Researcher: A tryptophan in a loop, surrounded by methionines, marks this site on a bacterial protein of the glyoxalase/bleomycin resistance/extradiol dioxygenase family. The binder is a nanobody, numbered sequentially rather than by an antibody scheme.

Target: MIASLNPFLNFAGDAKAAIALYEKALGAKVEAIMPWTAEMMGGGDVPPGMTDKVMYAKLAIGNGAIELSDVPPGIEVGVGNNHQVILHIETPDKLDKIFNALGDGGEVQMPPENMFWGARYAKLVDRFGISWAFHCQLEPPPQ

Starting nanobody: QVQLQESGGGLVQPGGSLRLSCAASGTDFFGFAMGWYRQAPGKERELVASIFRFDYTGYAESVEGRFTISRDNVKNTLYLQMNSLKPEDTAMYYCRDFMSNSWGQGTQVTVSS

Modelled complex:
């Protein structure tokens, strides 16, 4: 039995800024956060480039979660186009508001648009390189 | 709940070697970040070595170059290879999973002539 499914997002040192964006744009709530510490690394000061970096965090969003970390030094973080995180949003107005906030400093791939199958849909890459899709079921027409 | 079980401790002469193992199990075991700690009599527990994602590692200065942390993700087992052992390495050695803040029961390492 699979207990849950969460995206895990990798960052190259700017995870704290990403958390702040997701708190503001998505209403994300930090459920857990663990920084890189000197204790974890054998005592003394945290190595250069590791100060205030996020070793692990979990953010609650709606009834789901995302997990994330800053990768250790020397690990490359690539930006791919063969996956994305999809947000199912309650109303078209909320979709547009979230799209604008999350997309600040990013790249719009598909602006919010009402699709022929009855949904409002959008896509963007945020300023950290994370790919997002936005979906809202529209009300059926009056009968 | 994460369960950790250390093994491989024992009595060894100065200059000798030991390999400690820590078997991890449980439905919540993540394996993301783990470490070996030790506690000598009358001293506080101290980190010896740590391992993180992508096998990034850290070592206490007192063991660097002599100890090697590693893991087998298929077996969910953490290792500590301890070479060039000194009497100062005598301690109870503990495995820790950082994510769950879980500890094993410890395995005793005694280095004496």
């Amino acid at each position: 039995m699979i207990a849950s499914l969460n995206p895990f997002l990798n960052f190259a040192g700017d995870a704290k800024a990403a958390i702040a964006l997701y708190e503001k744009a998505l209403g994300a709530k930090v459920e857990a956060i663990m920084p890189w510490t000197a204790e974890m690394m054998g005592g003394g000061d945290v190595p250069p480039g590791m100060t205030d970096k996020v070793m692990y965090a979990k953010l609650a969003i709606g009834n789901g979660a995302i997990e994330l970390s800053d990768v250790p030094p020397g690990i490359e973080v690539g930006v791919g186009n063969n996956h994305q995180v999809i947000l199912h949003i309650e109303t078209p107005d909320k979709l547009d508001k979230i799209f604008n906030a999350l997309g600040d400093g990013g790249e719009v791939q598909m602006p919010p648009e009402n699709m022929f199958w009855g949904a409002r849909y959008a896509k963007l890459v945020d300023r950290f390189g994370i790919s997002w899709a936005f979906h809202c079921q529209l009300e059926p027409p009056p009968q | 709940q994460v369960q950790l079980q250390e093994s491989g401790g024992g009595l060894v002469q100065p200059g000798g070697s030991l390999r400690l193992s820590c078997a991890a199990s449980g439905t919540d075991f993540f394996g993301f970040a783990m470490g070996w700690y030790r506690q000598a009599p009358g001293k506080e527990r101290e980190l010896v070595a740590s391992i993180f994602r992508f096998d990034y590692t850290g070592y206490a200065e007192s063991v660097e170059g002599r100890f090697t942390i590693s893991r087998d993700n298929v077996k969910n087992t953490l290792y500590l290879q301890m070479n060039s052992l000194k009497p100062e390495d005598t301690a109870m050695y503990y495995c820790r999973d950082f994510m769950s803040n879980s500890w094993g029961q410890g395995t005793q390492v005694t280095v004496s002539s």

Modeller: All structures here are computed, and every statement about binding is a prediction from a modelled interface, not a measurement. That tryptophan is target Trp36, near a helix carrying Glu39, Met40 and Met41. Binder Tyr37 hydrogen-bonds to that glutamate, and binder Ser50 to the backbone of Met40.

Researcher: The first step changes binder phenylalanine 52 to isoleucine. This CDR2 ring touches target Trp36, Met40, Met41 and Met55. Does predicted binding survive intact?

Modeller: No, it weakens. Isoleucine misses Met55. Binder Phe98 gains target Met34, but binder Tyr37 loses target Glu39 and binder Tyr56 loses target Met41. A flat ring probably fits these methionines better than a small branched chain.

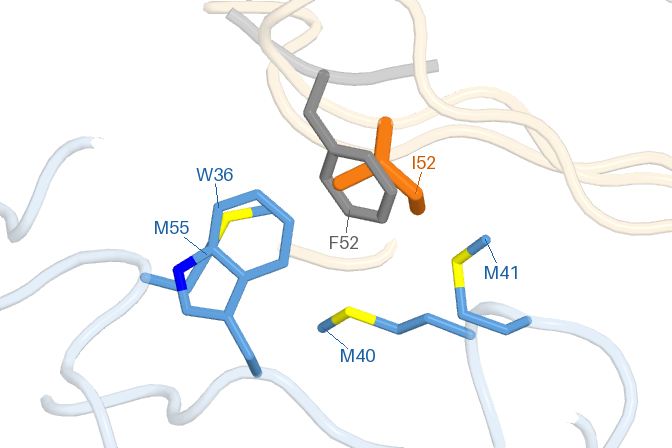
Binder phenylalanine 52 to isoleucine beside target Trp36, Met40, Met41 and Met55, with the old side chain gray, the new orange and target residues blue. The close-ups each come from a single predicted structure, whose polar contacts are dashed; a bond that most other predictions lack is treated as absent in the text.

Researcher: Next is glycine 58 to alanine, in CDR2, where the glycine only grazes target Met41. Is this variant predicted to bind more tightly than the starting design?

Modeller: Yes, more tightly, and it becomes the current lead. The added methyl rests against Met41, probably filling a small hydrophobic gap.

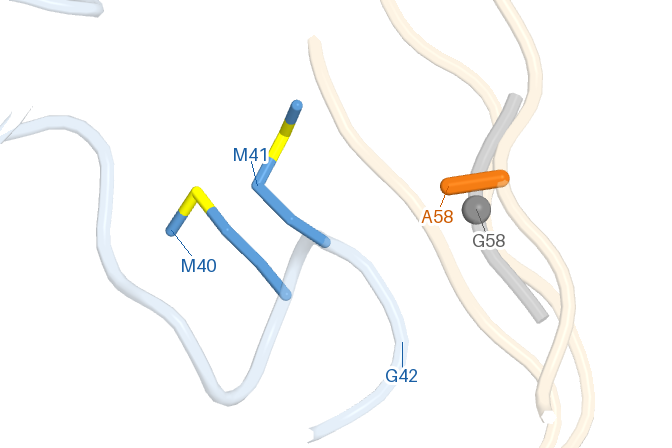
Binder glycine 58 to alanine beside target Met40, Met41 and Gly42.

Researcher: Take phenylalanine 54 to asparagine with phenylalanine 98 to leucine. The first, in CDR2, covers target Val71, Pro72 and Ile75; the second, in CDR3, meets target Met40. Is the pair a predicted gain in affinity?

Modeller: No, it reduces affinity sharply. Leu98 still reaches Met40, but Asn54 keeps only Ile75. A small polar amide seems ill suited to that nonpolar loop, though either substitution could contribute.

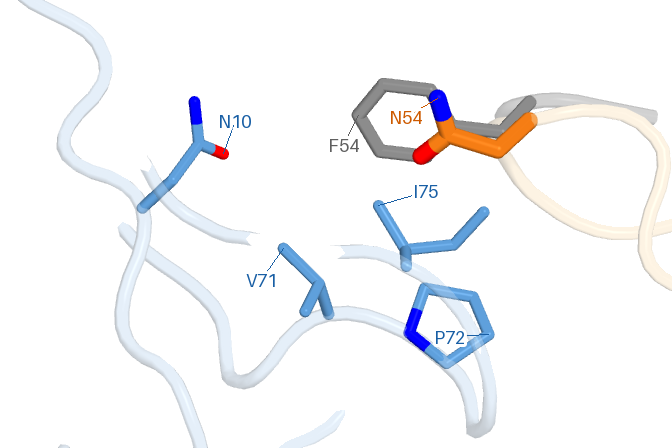
Binder phenylalanine 54 to asparagine beside target Asn10, Val71, Pro72 and Ile75.

Researcher: What about arginine 53 to lysine with phenylalanine 54 to lysine? Arg53 lies against target Phe8 and hydrogen-bonds to Asn10 and Ser69, while Phe54 covers the Val71 loop. Does binding hold up in the model?

Modeller: No, it weakens greatly. Lys53 retains only the Asn10 bond, and Lys54 finds no stable contact. Lysine lacks arginine's flat, branched hydrogen-bonding head, and a charge probably suits the loop poorly.

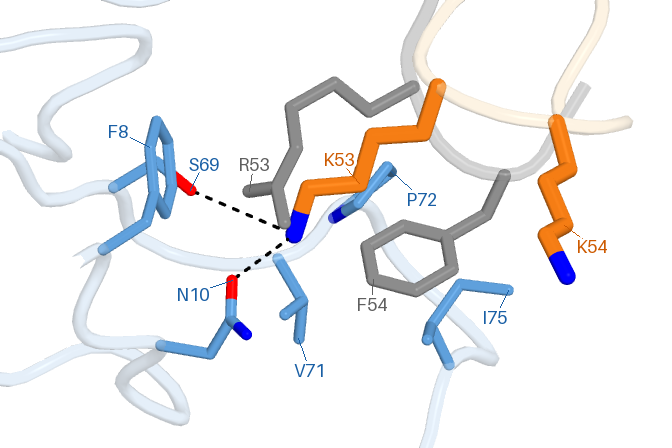
Binder arginine 53 and phenylalanine 54, each to lysine, beside target Phe8, Asn10, Ser69, Val71, Pro72 and Ile75.

Researcher: Now phenylalanine 30 to valine, phenylalanine 54 to tryptophan and tyrosine 56 to valine. Phe30, in CDR1, touches target Tyr56, and Phe54 the same loop. The binder's own Tyr56 spans target Met41, Pro72 and Pro73. Is tighter binding expected than with the current lead?

Modeller: No, weaker. Trp54 preserves the loop contacts, but Val30 loses its hold and Val56 reaches only Pro72. The shorter side chains are the likelier cause, although none is tested alone.

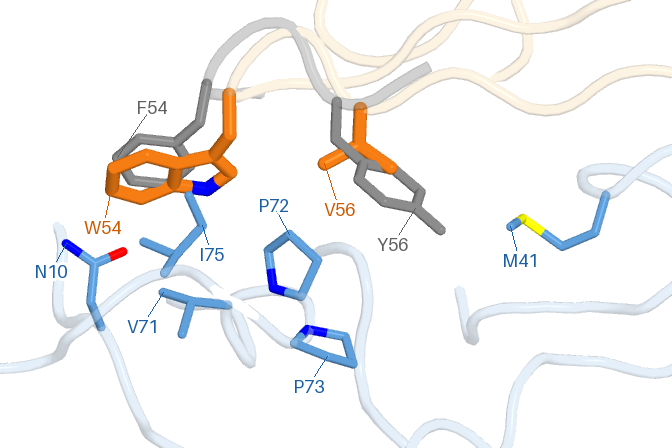
Binder phenylalanine 54 to tryptophan and tyrosine 56 to valine beside target Asn10, Met41, Val71, Pro72, Pro73 and Ile75.

Researcher: Phenylalanine 32, in CDR1, rests on target Phe8 and Tyr56. Is phenylalanine 32 to isoleucine a gain-of-affinity substitution in the predictions?

Modeller: No, affinity is about unchanged, so the current lead stays. Isoleucine keeps target Tyr56 and gives up Phe8, suggesting that a ring is dispensable here.

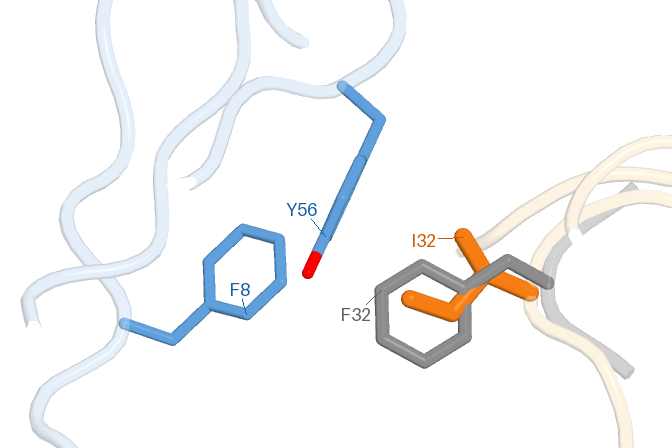
Binder phenylalanine 32 to isoleucine beside target Phe8 and Tyr56.

Researcher: Consider phenylalanine 54 to glutamine with tyrosine 56 to phenylalanine. The old rings share target Pro72, with Phe54 also on Val71 and Ile75, and binder Tyr56 on Met41 and Pro73. Does predicted binding come through intact?

Modeller: No, it is far weaker. Phe56 keeps the tyrosine's partners, whereas Gln54 makes no lasting contact. Binder Phe52 also loses target Met41, and binder Arg53 loses target Phe8. Suspicion again falls on a polar residue at 54.

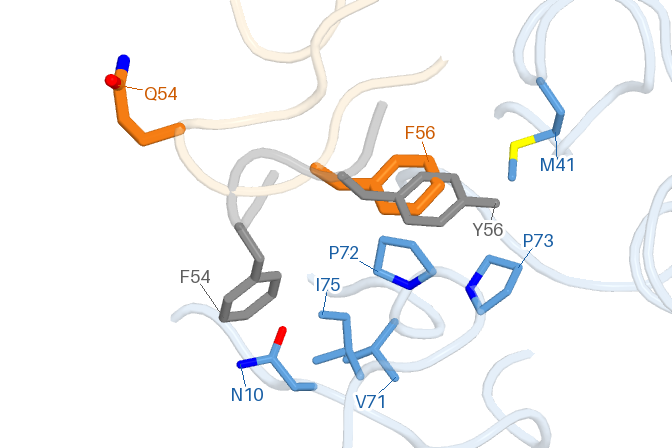
Binder tyrosine 56 to phenylalanine and phenylalanine 54 to glutamine beside target Asn10, Met41, Val71, Pro72, Pro73 and Ile75.

Researcher: This step combines arginine 53 to histidine, arginine 96 to histidine and phenylalanine 98 to isoleucine. Arg53 engages target Phe8, Asn10 and Ser69; Arg96, in CDR3, forms a salt bridge with target Glu39; Phe98 touches target Met40. Does the modelled variant bind more tightly?

Modeller: No, less tightly. His53 keeps Phe8 without the hydrogen bonds, and Ile98 merely brushes nearby methionines. Both His96 and binder Tyr37 lose Glu39. Histidine, shorter and mostly uncharged, probably cannot supply arginine's polar links.

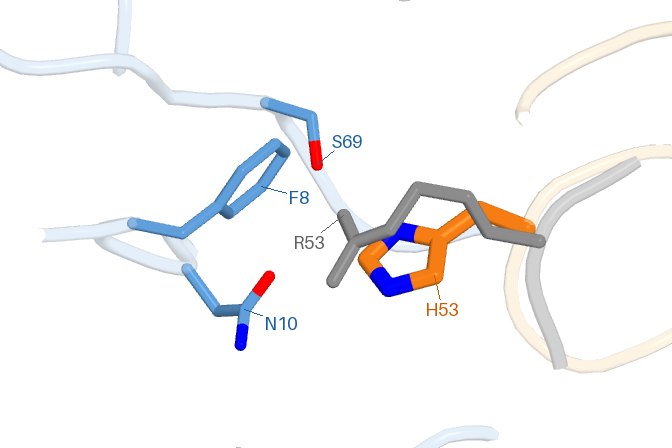
Binder arginine 53 to histidine beside target Phe8, Asn10 and Ser69.

Researcher: Then comes tyrosine 56 to arginine with phenylalanine 98 to leucine. The tyrosine lies across target Met41, Pro72 and Pro73, the phenylalanine on Met40. Does computed affinity rise?

Modeller: No, it falls. Leu98 keeps Met40. Arg56 holds Pro72 and adds target Gly74 and Ile75, hydrogen-bonding to the glycine's backbone, but leaves Met41 and Pro73. The new bond may not repay the lost aromatic packing.

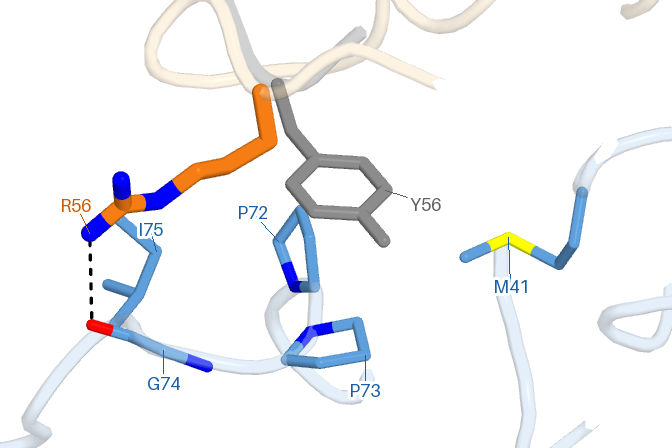
Binder tyrosine 56 to arginine beside target Met41, Pro72, Pro73, Gly74 and Ile75.

Researcher: What of phenylalanine 32 to serine, phenylalanine 52 to valine and arginine 96 to asparagine? Phe32 touches target Phe8 and Tyr56, Phe52 touches Trp36, Met40 and Met41, and Arg96 pairs with Glu39. Is binding expected to survive?

Modeller: No, it weakens drastically. The nanobody cannot be placed reliably, so no new contacts can be described. Shrinking two hydrophobic residues while removing the charge plausibly takes away too much at once.

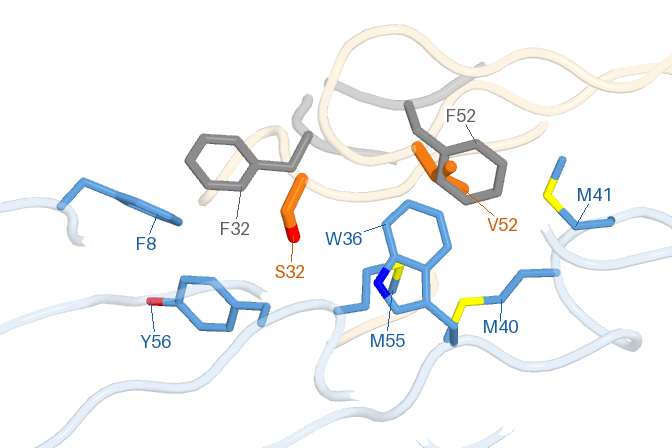
Binder phenylalanine 52 to valine and phenylalanine 32 to serine beside target Phe8, Trp36, Met40, Met41, Met55 and Tyr56.

Researcher: In CDR1 we have phenylalanine 29 to tyrosine with glycine 31 to aspartate. Neither old residue contacts the target consistently. Is the variant predicted to bind more tightly than the current lead?

Modeller: Yes, more tightly, and both substitutions carry forward. Tyr29 leans on target Tyr56 and hydrogen-bonds to it and to target Glu67, while Asp31 has no steady partner. The new hydroxyl may help, but its effect is not isolated.

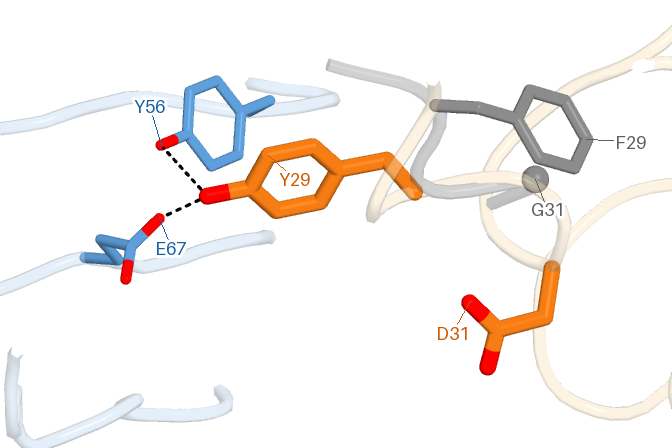
Binder phenylalanine 29 to tyrosine and glycine 31 to aspartate near target Tyr56 and Glu67, with the old binder laid onto the new pose.

Researcher: Take aspartate 31 to arginine, phenylalanine 52 to leucine and alanine 58 to asparagine. Asp31 has no regular contact, Phe52 meets target Trp36, Met40 and Met41, and Ala58 meets Met41. Is that a predicted gain in affinity?

Modeller: No, a large loss. Arg31 stays unengaged and Asn58 keeps Met41, but Leu52 misses Met40, and binder Tyr29 loses its target contacts. Removing the ring at 52 probably contributes, as in the isoleucine variant.

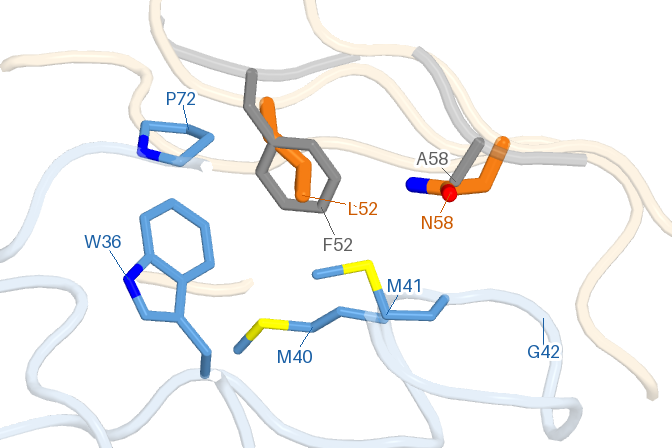
Binder phenylalanine 52 to leucine and alanine 58 to asparagine beside target Trp36, Met40, Met41, Gly42 and Pro72.

Researcher: Next are aspartate 28 to glutamate, aspartate 31 to glutamate and phenylalanine 32 to isoleucine, all in CDR1. Neither aspartate has a stable contact; Phe32 touches target Phe8 and Tyr56. Does modelled binding survive intact?

Modeller: Yes, and it improves, making this the current lead. Ile32 touches target Phe8, Met55 and Tyr56, Glu28 skims target Lys58, and Glu31 remains free. Binder Leu47 gains target Met40, binder Met99 gains target Met34, and binder Phe52 trades Met41 for Met55, while Tyr29 loses its hydrogen bonds. Isoleucine alone made no clear difference earlier, so the gain may reflect the combination settling the interface differently.

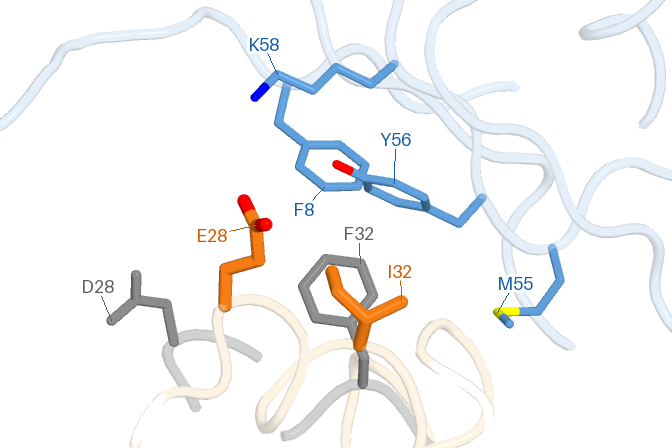
Binder phenylalanine 32 to isoleucine and aspartate 28 to glutamate beside target Phe8, Met55, Tyr56 and Lys58.

Researcher: Phe52 now sits against target Trp36, Met40 and Met55. With phenylalanine 52 to tryptophan, is tighter binding predicted?

Modeller: No, far weaker. Trp52 picks up Met41 but loses Trp36. Binder Ala33 comes away from target Met55, and binder Tyr37 stops packing against target Glu39. The larger ring probably displaces its neighbours; with smaller residues also faring poorly, the space seems sized for phenylalanine.

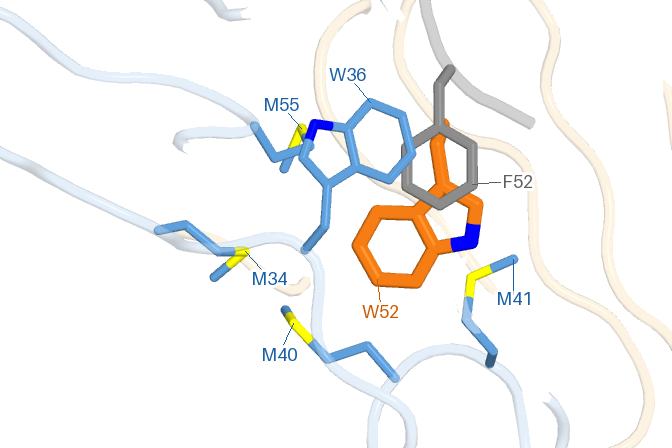
Binder phenylalanine 52 to tryptophan beside target Met34, Trp36, Met40, Met41 and Met55.

Researcher: And phenylalanine 54 to leucine with phenylalanine 98 to tyrosine? The old rings touch target Val71, Pro72 and Ile75, and target Met40, respectively. Does predicted affinity improve?

Modeller: No, it drops. Tyr98 keeps Met40, but Leu54 holds only Ile75, and binder Ile32 loses target Phe8. Being hydrophobic may not suffice at 54, though the tyrosine could share the blame.

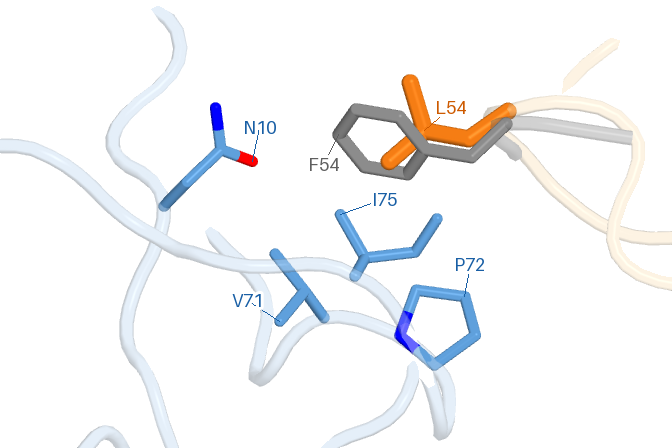
Binder phenylalanine 54 to leucine beside target Asn10, Val71, Pro72 and Ile75.

Researcher: Which design comes out best overall?

Modeller: The one carrying Glu28, Tyr29, Glu31, Ile32 and Ala58. It is predicted to bind far better than the start, with a confidently modelled interface.

Final nanobody: QVQLQESGGGLVQPGGSLRLSCAASGTEYFEIAMGWYRQAPGKERELVASIFRFDYTAYAESVEGRFTISRDNVKNTLYLQMNSLKPEDTAMYYCRDFMSNSWGQGTQVTVSS

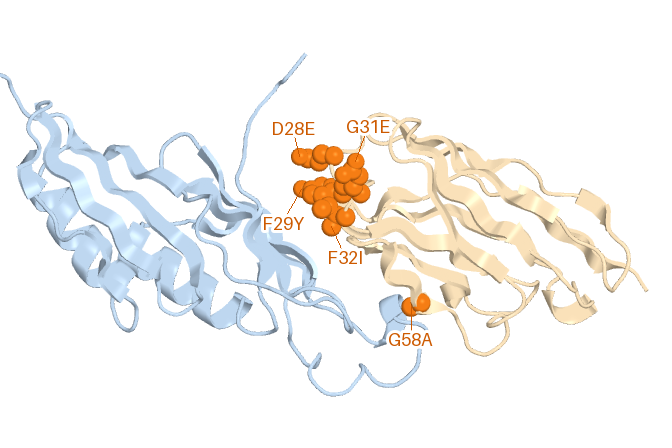
The whole final complex, with the target pale blue, the binder pale orange and side chains that differ from the start as orange spheres.

Researcher: What does this target want from a binder?

Modeller: The predictions favor phenylalanine at binder 52, against target Trp36 and the methionines, and aromatic rings at binder 54 and 56, over the loop around target Pro72. They favor alanine over glycine at 58, against target Met41, and retain Phe98 on target Met40. Arginine suits 53, bonding to target Asn10 and Ser69, and 96, joining binder Tyr37 at target Glu39. In CDR1, Tyr29 and a hydrophobic residue at 32 cover target Tyr56.

They disfavor resizing 52, putting polar side chains at 54, removing the ring at 56 and replacing either arginine. Only the preferences at 52 and 58 rest on single substitutions that shift predicted binding; the others are inferred largely from combinations.